Reading a nanobody interface with a discoidin domain protein

The target is a discoidin domain-containing protein from the Bacillus cereus group. The site spans several strands, including the one at the end of the chain, along with nearby loops and part of a helix.

Target sequence: MKVSTNSEESSQVEDLASHAIDGNPDTLWHSKWSEQNQYPYSLTLEMDEMQTITQVAYLPRQDSEENGRILQYNIYTSVDGLTFEKVSSGTWENNSDKKTATFAPVSAKYVKLAVLNGVNGFASAAEVDILGY

Starting nanobody, 121 residues: QVQLVESGGGLVQAGDSLRLSCAASGLTSSIYMMGWFRQAPGREREFVASISWSGGHTYGTDSVKGRFAISRDNAKNTMYLQMNSLKPEDTAVYYCAAAPAGGMFVRYGYWGQGTQVTVSS

Predicted structure:
């Protein structure tokens, strides 16, 4: 399983996109500081194979900071990693509770979490999981 | 191994309430999420509500927002779906499901056989 992003803080190695899928709530992805207010930011997750998916779970950063908590999002899916279709959009409350985006079942190999707005002009995530059947 | 058994379905009138139960056996501490899904005739199975196992946070689809509430009783290994203000469009077979913890993709791998809910107008 792979992850990519259009923005990450790599000057501090601890904020890479891979931290959103490492299963450790104490590590996080954070958008690059010099790119504040450059929405949309995104994470693209590639599964090992096509799956039927119905939810994306988002765990905000679990430290005492709130920068980059996702407030407004789109979910896109793709079968080939080239053409993406929007399957969900919405808003999340500004707190550290786990959130979900839920949508009608879709077959996909790729999921993109697009961040349209976040706390203080950033994006961050401790974990992103895909749920399906 | 893991078994899930739904109960509490039936025939009711629009505006009525029902409480569905999902009795679970063989669960391990590795469950990430449990949930309710439903499938109406001629339609794809759809998500209704879920509850995270470790944190107890609940999630629900927009079509049931404010009407359905998911809960659990860990002492009885039972999950509930309280369904209020039922509408004919809620008519479906309701399934409980469990998703064990795993990598980035978390599969609902355990399913019950379903319980029928029919809401007449």
């Amino acid at each position: 399983m792979k992850v990519s992003t259009n923005s990450e803080e790599s000057s501090q190695v601890e904020d890479l996109a891979s931290h959103a899928i490492d299963g450790n709530p104490d590590t996080l992805w954070h958008s690059k500081w010099s790119e504040q207010n450059q929405y949309p930011y995104s994470l693209t997750l590639e599964m090992d194979e096509m799956q039927t998916i119905t939810q994306v779970a988002y765990l905000p950063r679990q430290d005492s900071e709130e920068n980059g908590r996702i407030l407004q999002y789109n979910i896109y899916t793709s079968v080939d990693g080239l053409t993406f279709e929007k399957v969900s959009s919405g808003t999340w409350e500004n707190n550290s509770d786990k959130k979900t985006a839920t949508f009608a079942p879709v077959s996909a190999k790729y999921v993109k979490l697009a961040v349209l707005n976040g706390v203080n002009g950033f994006a961050s995530a401790a974990e992103v999981d895909i749920l399906g059947y | 191994q893991v078994q899930l058994v739904e109960s509490g379905g039936g025939l009711v009138q629009a505006g009525d309430s029902l409480r569905l139960s999902c009795a679970a056996s063989g669960l391990t501490s590795s469950i990430y999420m449990m949930g309710w899904f439903r499938q109406a005739p001629g339609r794809e199975r759809e998500f209704v509500a879920s509850i995270s196992w470790s944190g107890g946070h609940t999630y629900g689809t927009d079509s049931v927002k404010g009407r359905f509430a998911i809960s659990r009783d860990n002492a009885k290994n039972t999950m509930y779906l309280q369904m209020n203000s039922l509408k004919p469009e809620d008519t479906a077979v309701y399934y409980c499901a469990a998703a064990p913890a795993g990598g980035m993709f978390v599969r609902y791998g355990y399913w019950g056989q379903g319980t029928q809910v029919t809401v007449s107008s």

Nothing here is measured: both structures and effects come from prediction. Numbering runs sequentially along each chain rather than following an antibody scheme. Every replacement is in the nanobody, and each step is compared with the reference, the best design so far, which is initially the starting sequence.

What does Tyr108Ser do in CDR3? It is expected to reduce affinity sharply. Tyr108 hydrogen-bonds to target Gln55, rests against Leu131 and pairs its backbone with Gly132. With serine, no reliable complex emerges, probably because the hydroxyl remains without the ring's reach and packing surface.

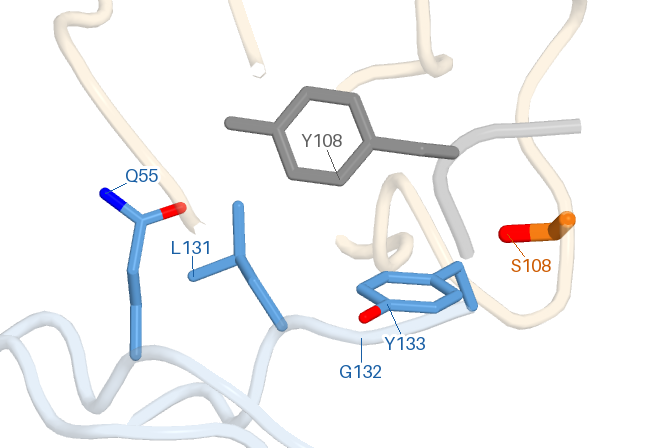
Tyr108Ser overlaid on the reference pose near target Gln55 and Leu131, with the old side chain gray, the new one orange and target residues blue. Throughout, dashed lines are the polar contacts of just the one model drawn; only those that persist from model to model count as bonds in the text.

How does Met104Glu, also in CDR3, fare? It is expected to hurt badly. Met104 nestles among target Met1, Ile21, Leu45, Met47 and Ile130. The variant has no dependable placement, plausibly because burying a charge among these nonpolar side chains is costly.

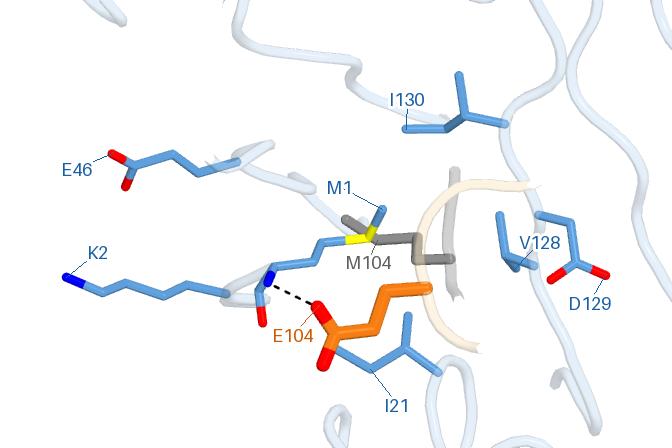
Met104Glu with target Met1, Ile21 and Ile130.

What follows from Tyr32Val/Phe105Leu/Tyr108Trp? A large loss of affinity is expected. In CDR1, Tyr32 hydrogen-bonds to target Lys98 and Asp129 and touches Leu131, while CDR3's Phe105 sits against target Met47, Gln51, Ile53, Ile130 and Gly132. With these rings and Tyr108 changed together, the pose is uncertain and no single cause can be assigned.

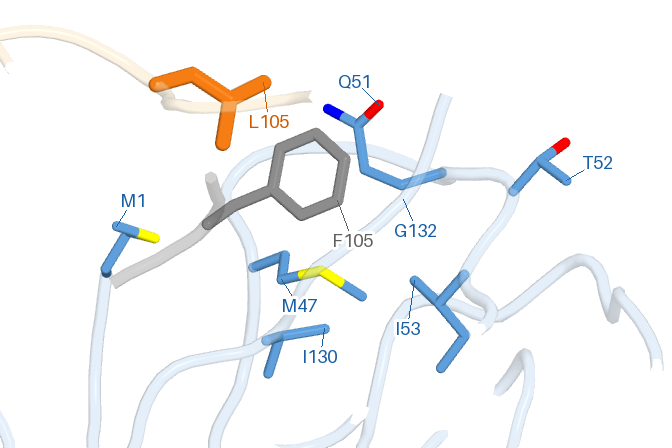
Phe105Leu overlaid on the reference pose near target Met47, Ile53 and Ile130.

What about Tyr32Pro alone? It is expected to reduce affinity greatly, and no convincing complex forms. Proline cannot reproduce tyrosine's hydrogen bonds to target Lys98 and Asp129, and its constrained backbone may also distort CDR1.

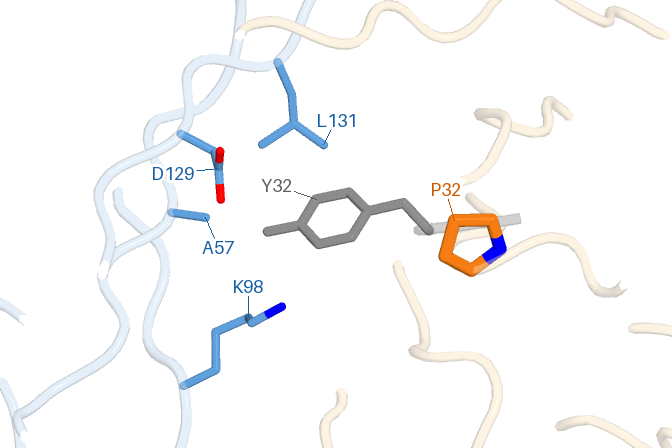
Tyr32Pro overlaid on the reference pose near target Lys98, Asp129 and Leu131.

How does Phe105Met compare? This replacement is expected to hurt severely, leaving the binding mode unresolved. Methionine is also hydrophobic, so the patch around target Met47, Ile53 and Ile130 seems to prefer the shape of a flat, rigid ring.

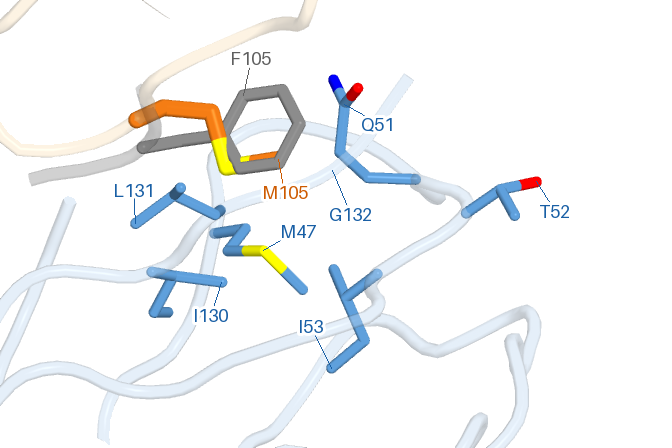
Phe105Met with target Met47, Ile53 and Ile130.

What happens with Arg107Pro in CDR3? Affinity is expected to fall steeply. Arginine's hydrogen bond to target Gln51 disappears, and proline only grazes Gly132. Tyr32 gains contact with target Ala57 but loses its bond to Lys98, while binder Val106 leaves target Leu131 and binder Tyr59 leaves target Lys99. Proline may strain a stretch whose backbone pairs with the target.

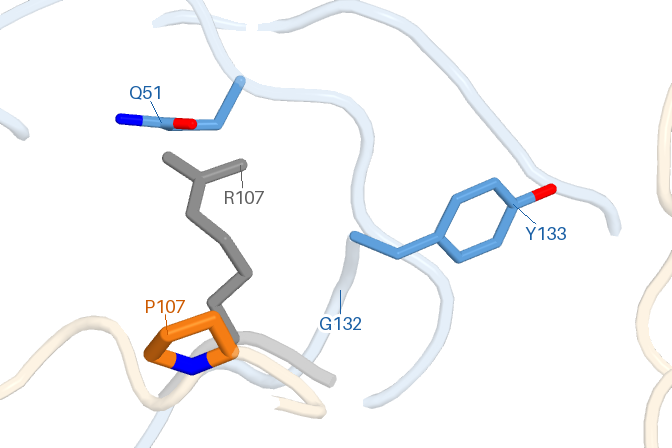
Arg107Pro with target Gln51, Gly132 and Tyr133.

Where does Tyr32His/Met104Val/Val106Glu lead? It is expected to hurt greatly. Binder Val106 pairs its backbone with target Ile130 and Gly132, like an added sheet strand, and leans on Leu131. Glutamate could suit that leucine poorly, but the other replacements may also contribute to the unsettled pose.

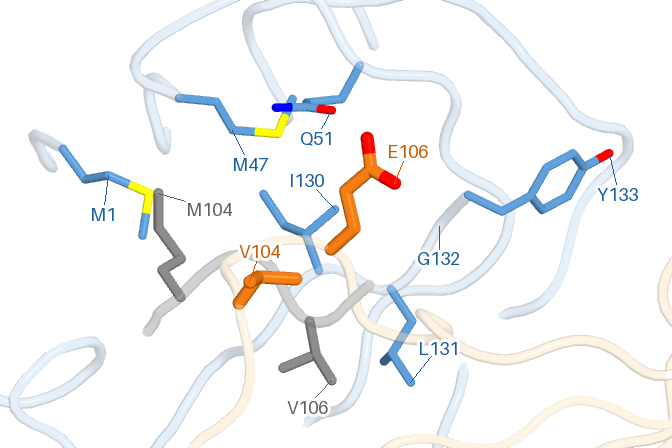
Met104Val and Val106Glu overlaid on the reference pose near target Ile130, Leu131 and Gly132.

What is the effect of Ser50His in CDR2? A major drop in affinity is expected. The small serine hydrogen-bonds to target Gln55. Histidine gives no trustworthy arrangement, perhaps because its ring crowds that spot.

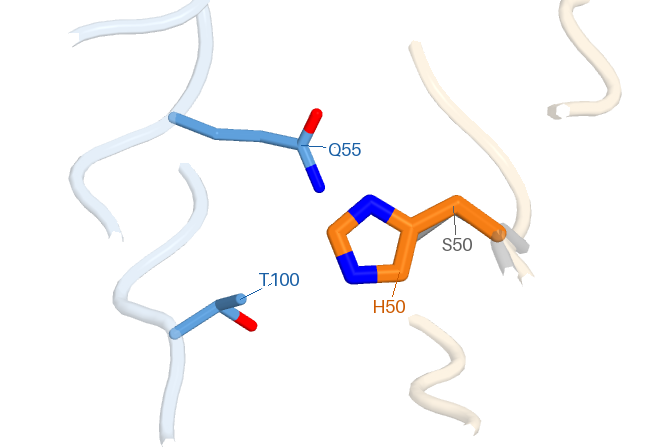
Ser50His overlaid on the reference pose near target Gln55 and Thr100.

How does Tyr108Trp behave by itself? It is expected to reduce affinity drastically, again without a secure pose. Tryptophan is bulkier and lacks the hydroxyl that can reach target Gln55. Since serine also fares poorly, tyrosine's particular fit seems to matter. This replacement could alone account for the earlier result with Tyr32Val/Phe105Leu/Tyr108Trp.

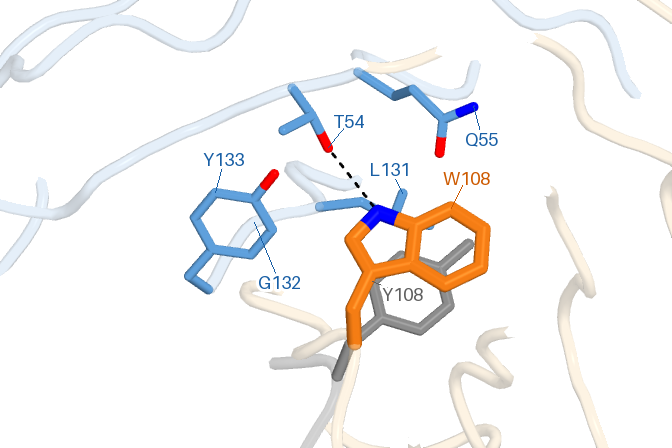
Tyr108Trp with target Gln55, Leu131 and Tyr133.

What comes of Met33Lys/Tyr59Phe/Phe105Pro? The set is expected to hurt considerably. CDR1's Met33 touches target Leu131, and CDR2's Tyr59 hydrogen-bonds to the backbone of target Lys98. The step adds charge at the first position, removes the hydroxyl at the second and takes away Phe105's aromatic ring. Any of these could explain why no firm pose is found.

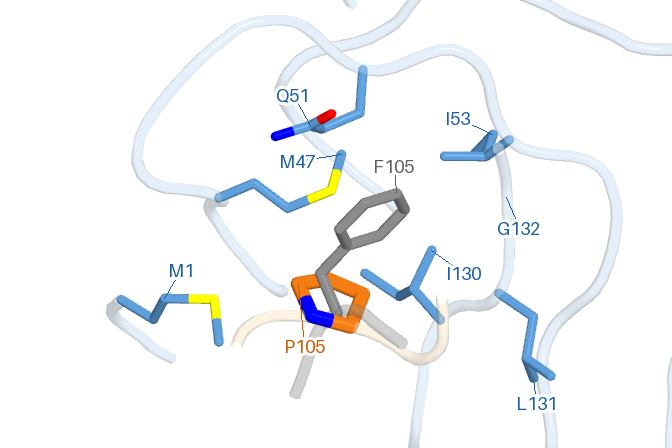
Phe105Pro overlaid on the reference pose near target Met47, Ile53 and Ile130.

What does Ala99Phe do in CDR3? It is expected to reduce affinity by a wide margin, with no reliable docking. Binder Ala99 has no steady target contact, so contacts do not explain this. A large ring might disturb the loop's own packing.

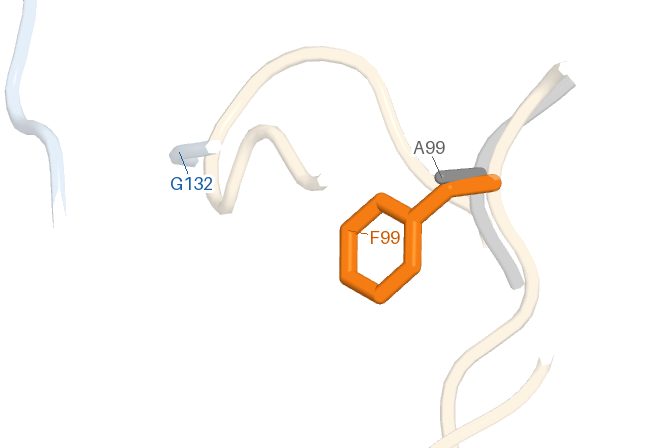
Ala99Phe overlaid on the reference pose near target Gly132.

And His57Lys/Met104Pro/Tyr108Leu? These replacements are expected to hurt heavily, and the complex is poorly defined. CDR2's His57 normally touches target Asp97. Proline at binder position 104 lacks the backbone NH available for pairing with target Ile130, and leucine cannot make Tyr108's bond to target Gln55. Their separate effects are unknown.

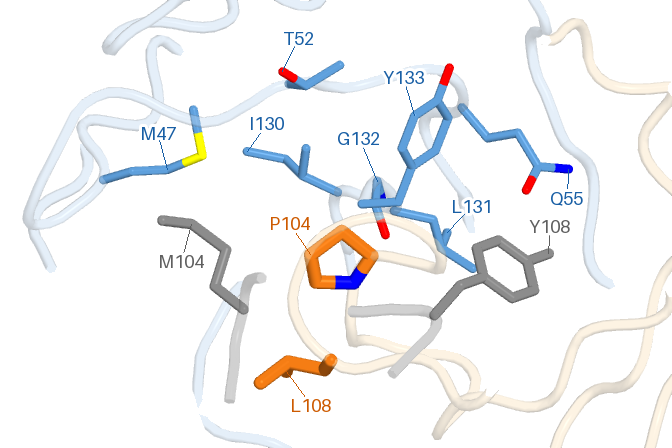
Met104Pro and Tyr108Leu overlaid on the reference pose near target Gln55, Ile130 and Gly132.

What results from Val106Ile? It is expected to enhance affinity. Isoleucine preserves the backbone bonds to target Ile130 and Gly132 and the contact with Leu131, and it also reaches Asp129. It probably fills the space better while keeping valine's strand-friendly branching. This design becomes the reference.

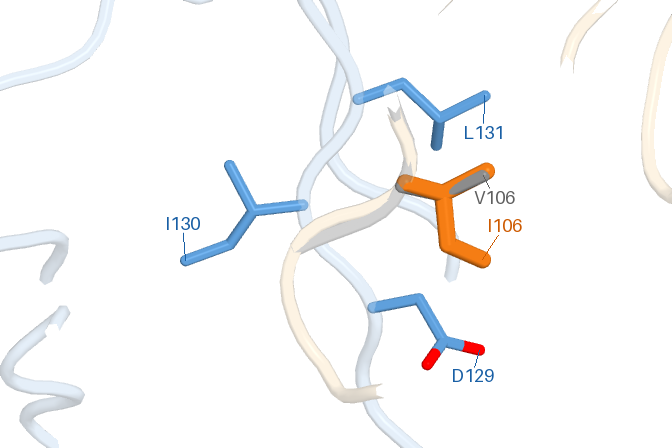
Val106Ile with target Asp129, Ile130 and Leu131.

How does Arg107Pro fare with Ile106 beside it? It is again expected to hurt badly. Where arginine bonded to target Gln51, the proline variant now has no dependable pose at all, consistent with proline disrupting the paired stretch.

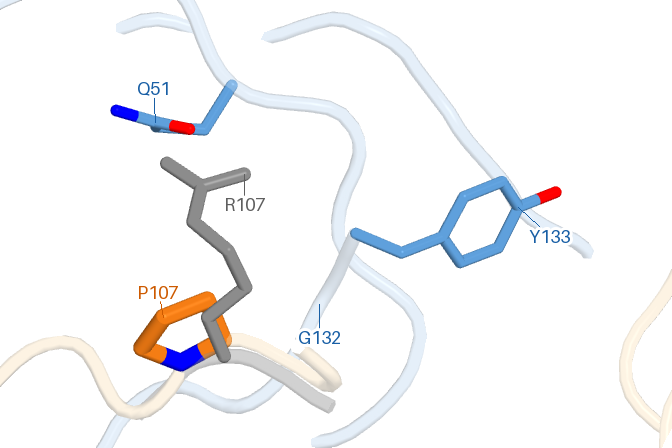
Arg107Pro with target Gln51, Gly132 and Tyr133.

What happens with Tyr32Ser/His57Tyr/Ile106Val? The combination is expected to reduce affinity. Ser32 keeps no steady contact, Tyr57 only brushes target Lys98, Lys99 and Thr100, and Val106 gives up target Asp129. The nanobody shifts, losing the bonds from Ser50 to target Gln55 and from framework Arg45 to target Tyr133, although framework Phe47 gains target Pro105 and Tyr133. Undoing Val106Ile likely contributes, but the effects are entangled.

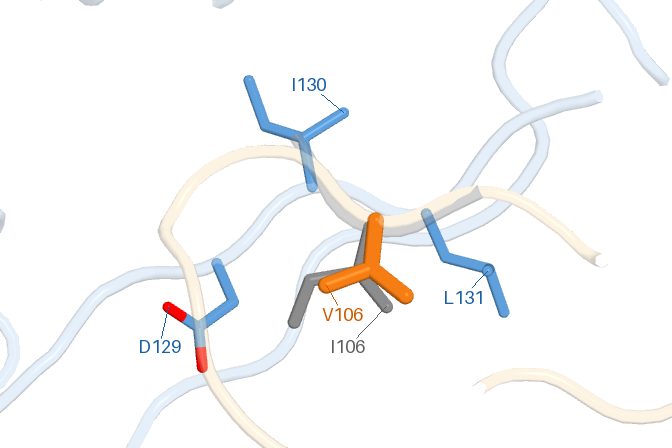
Ile106Val with target Asp129, Ile130 and Leu131.

What about Tyr32His/Ser50Ala/Phe105Trp? A pronounced loss of affinity is expected, with the binding mode in doubt. The step shortens the ring facing target Lys98 and Asp129, removes the hydroxyl bonded to Gln55 and enlarges the ring beside Ile130. None can be singled out.

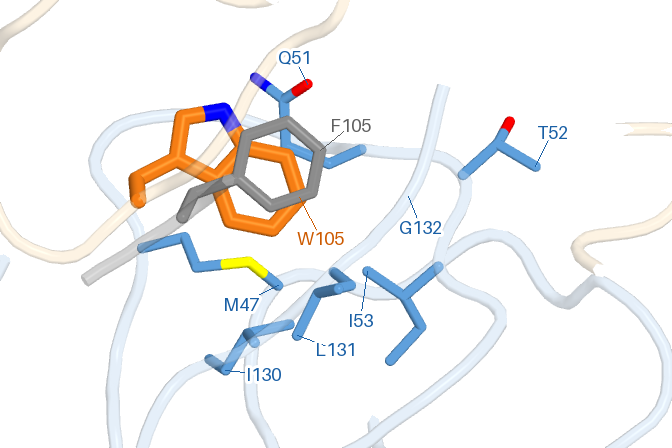
Phe105Trp with target Met47, Ile53 and Ile130.

How does Pro100Leu/Gly103Ser/Met104Ala, all in CDR3, turn out? It is expected to help, and it becomes the reference. Leu100, like the proline before it, makes no steady contact, and Ser103 lightly touches target Gly23 as well as Asp129. Binder Ala104 gives up side-chain contact with target Ile21, Leu45 and Ile130, but keeps Met1 and the backbone pairing with Ile130, and adds a backbone hydrogen bond to Asp129. Tyr32 trades its bonds to target Lys98 and Asp129 for one to Gln55, and binder Phe47 gains target Pro105 and Tyr133. The loop may settle more comfortably, though no replacement can be credited alone.

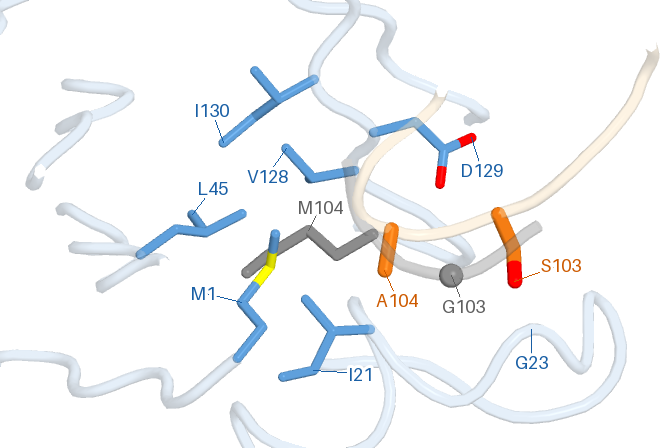
Met104Ala and Gly103Ser with target Met1, Gly23, Asp129 and Ile130.

The best design overall carries Pro100Leu/Gly103Ser/Met104Ala/Val106Ile. Its modelled interface is confident, and it is expected to bind far more strongly than the starting nanobody.

Final sequence: QVQLVESGGGLVQAGDSLRLSCAASGLTSSIYMMGWFRQAPGREREFVASISWSGGHTYGTDSVKGRFAISRDNAKNTMYLQMNSLKPEDTAVYYCAAALAGSAFIRYGYWGQGTQVTVSS

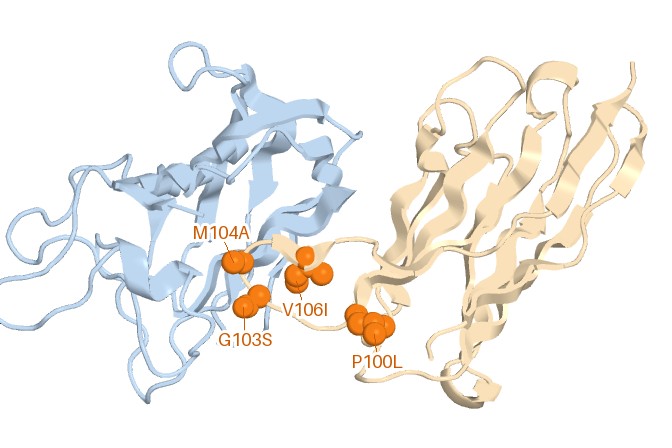
The final complex, with the target pale blue, the binder pale orange and side chains that differ from the start as orange spheres.

The predictions favor a binder whose CDR3 residues 104 to 108 run along target Asp129 to Tyr133, held by backbone hydrogen bonds. Along this stretch they favor phenylalanine at 105 against target Met47 and Ile130, isoleucine over valine at 106 against Asp129 and Leu131, arginine at 107 reaching Gln51, and tyrosine at 108 against Leu131 and Tyr133. Position 104 suits an uncharged residue, and alanine suffices alongside Leu100 and Ser103.

Around that core, binder Tyr32 and Met33 cover target Leu131, framework Phe37 and Phe47 meet target Tyr133, and binder Tyr59 lies against target Thr102 to Ala104. The predictions argue against glutamate at binder position 104, proline at 32 or 107, bulky rings at 50 or 99, and exchanging Phe105 or Tyr108 for residues that are merely similar.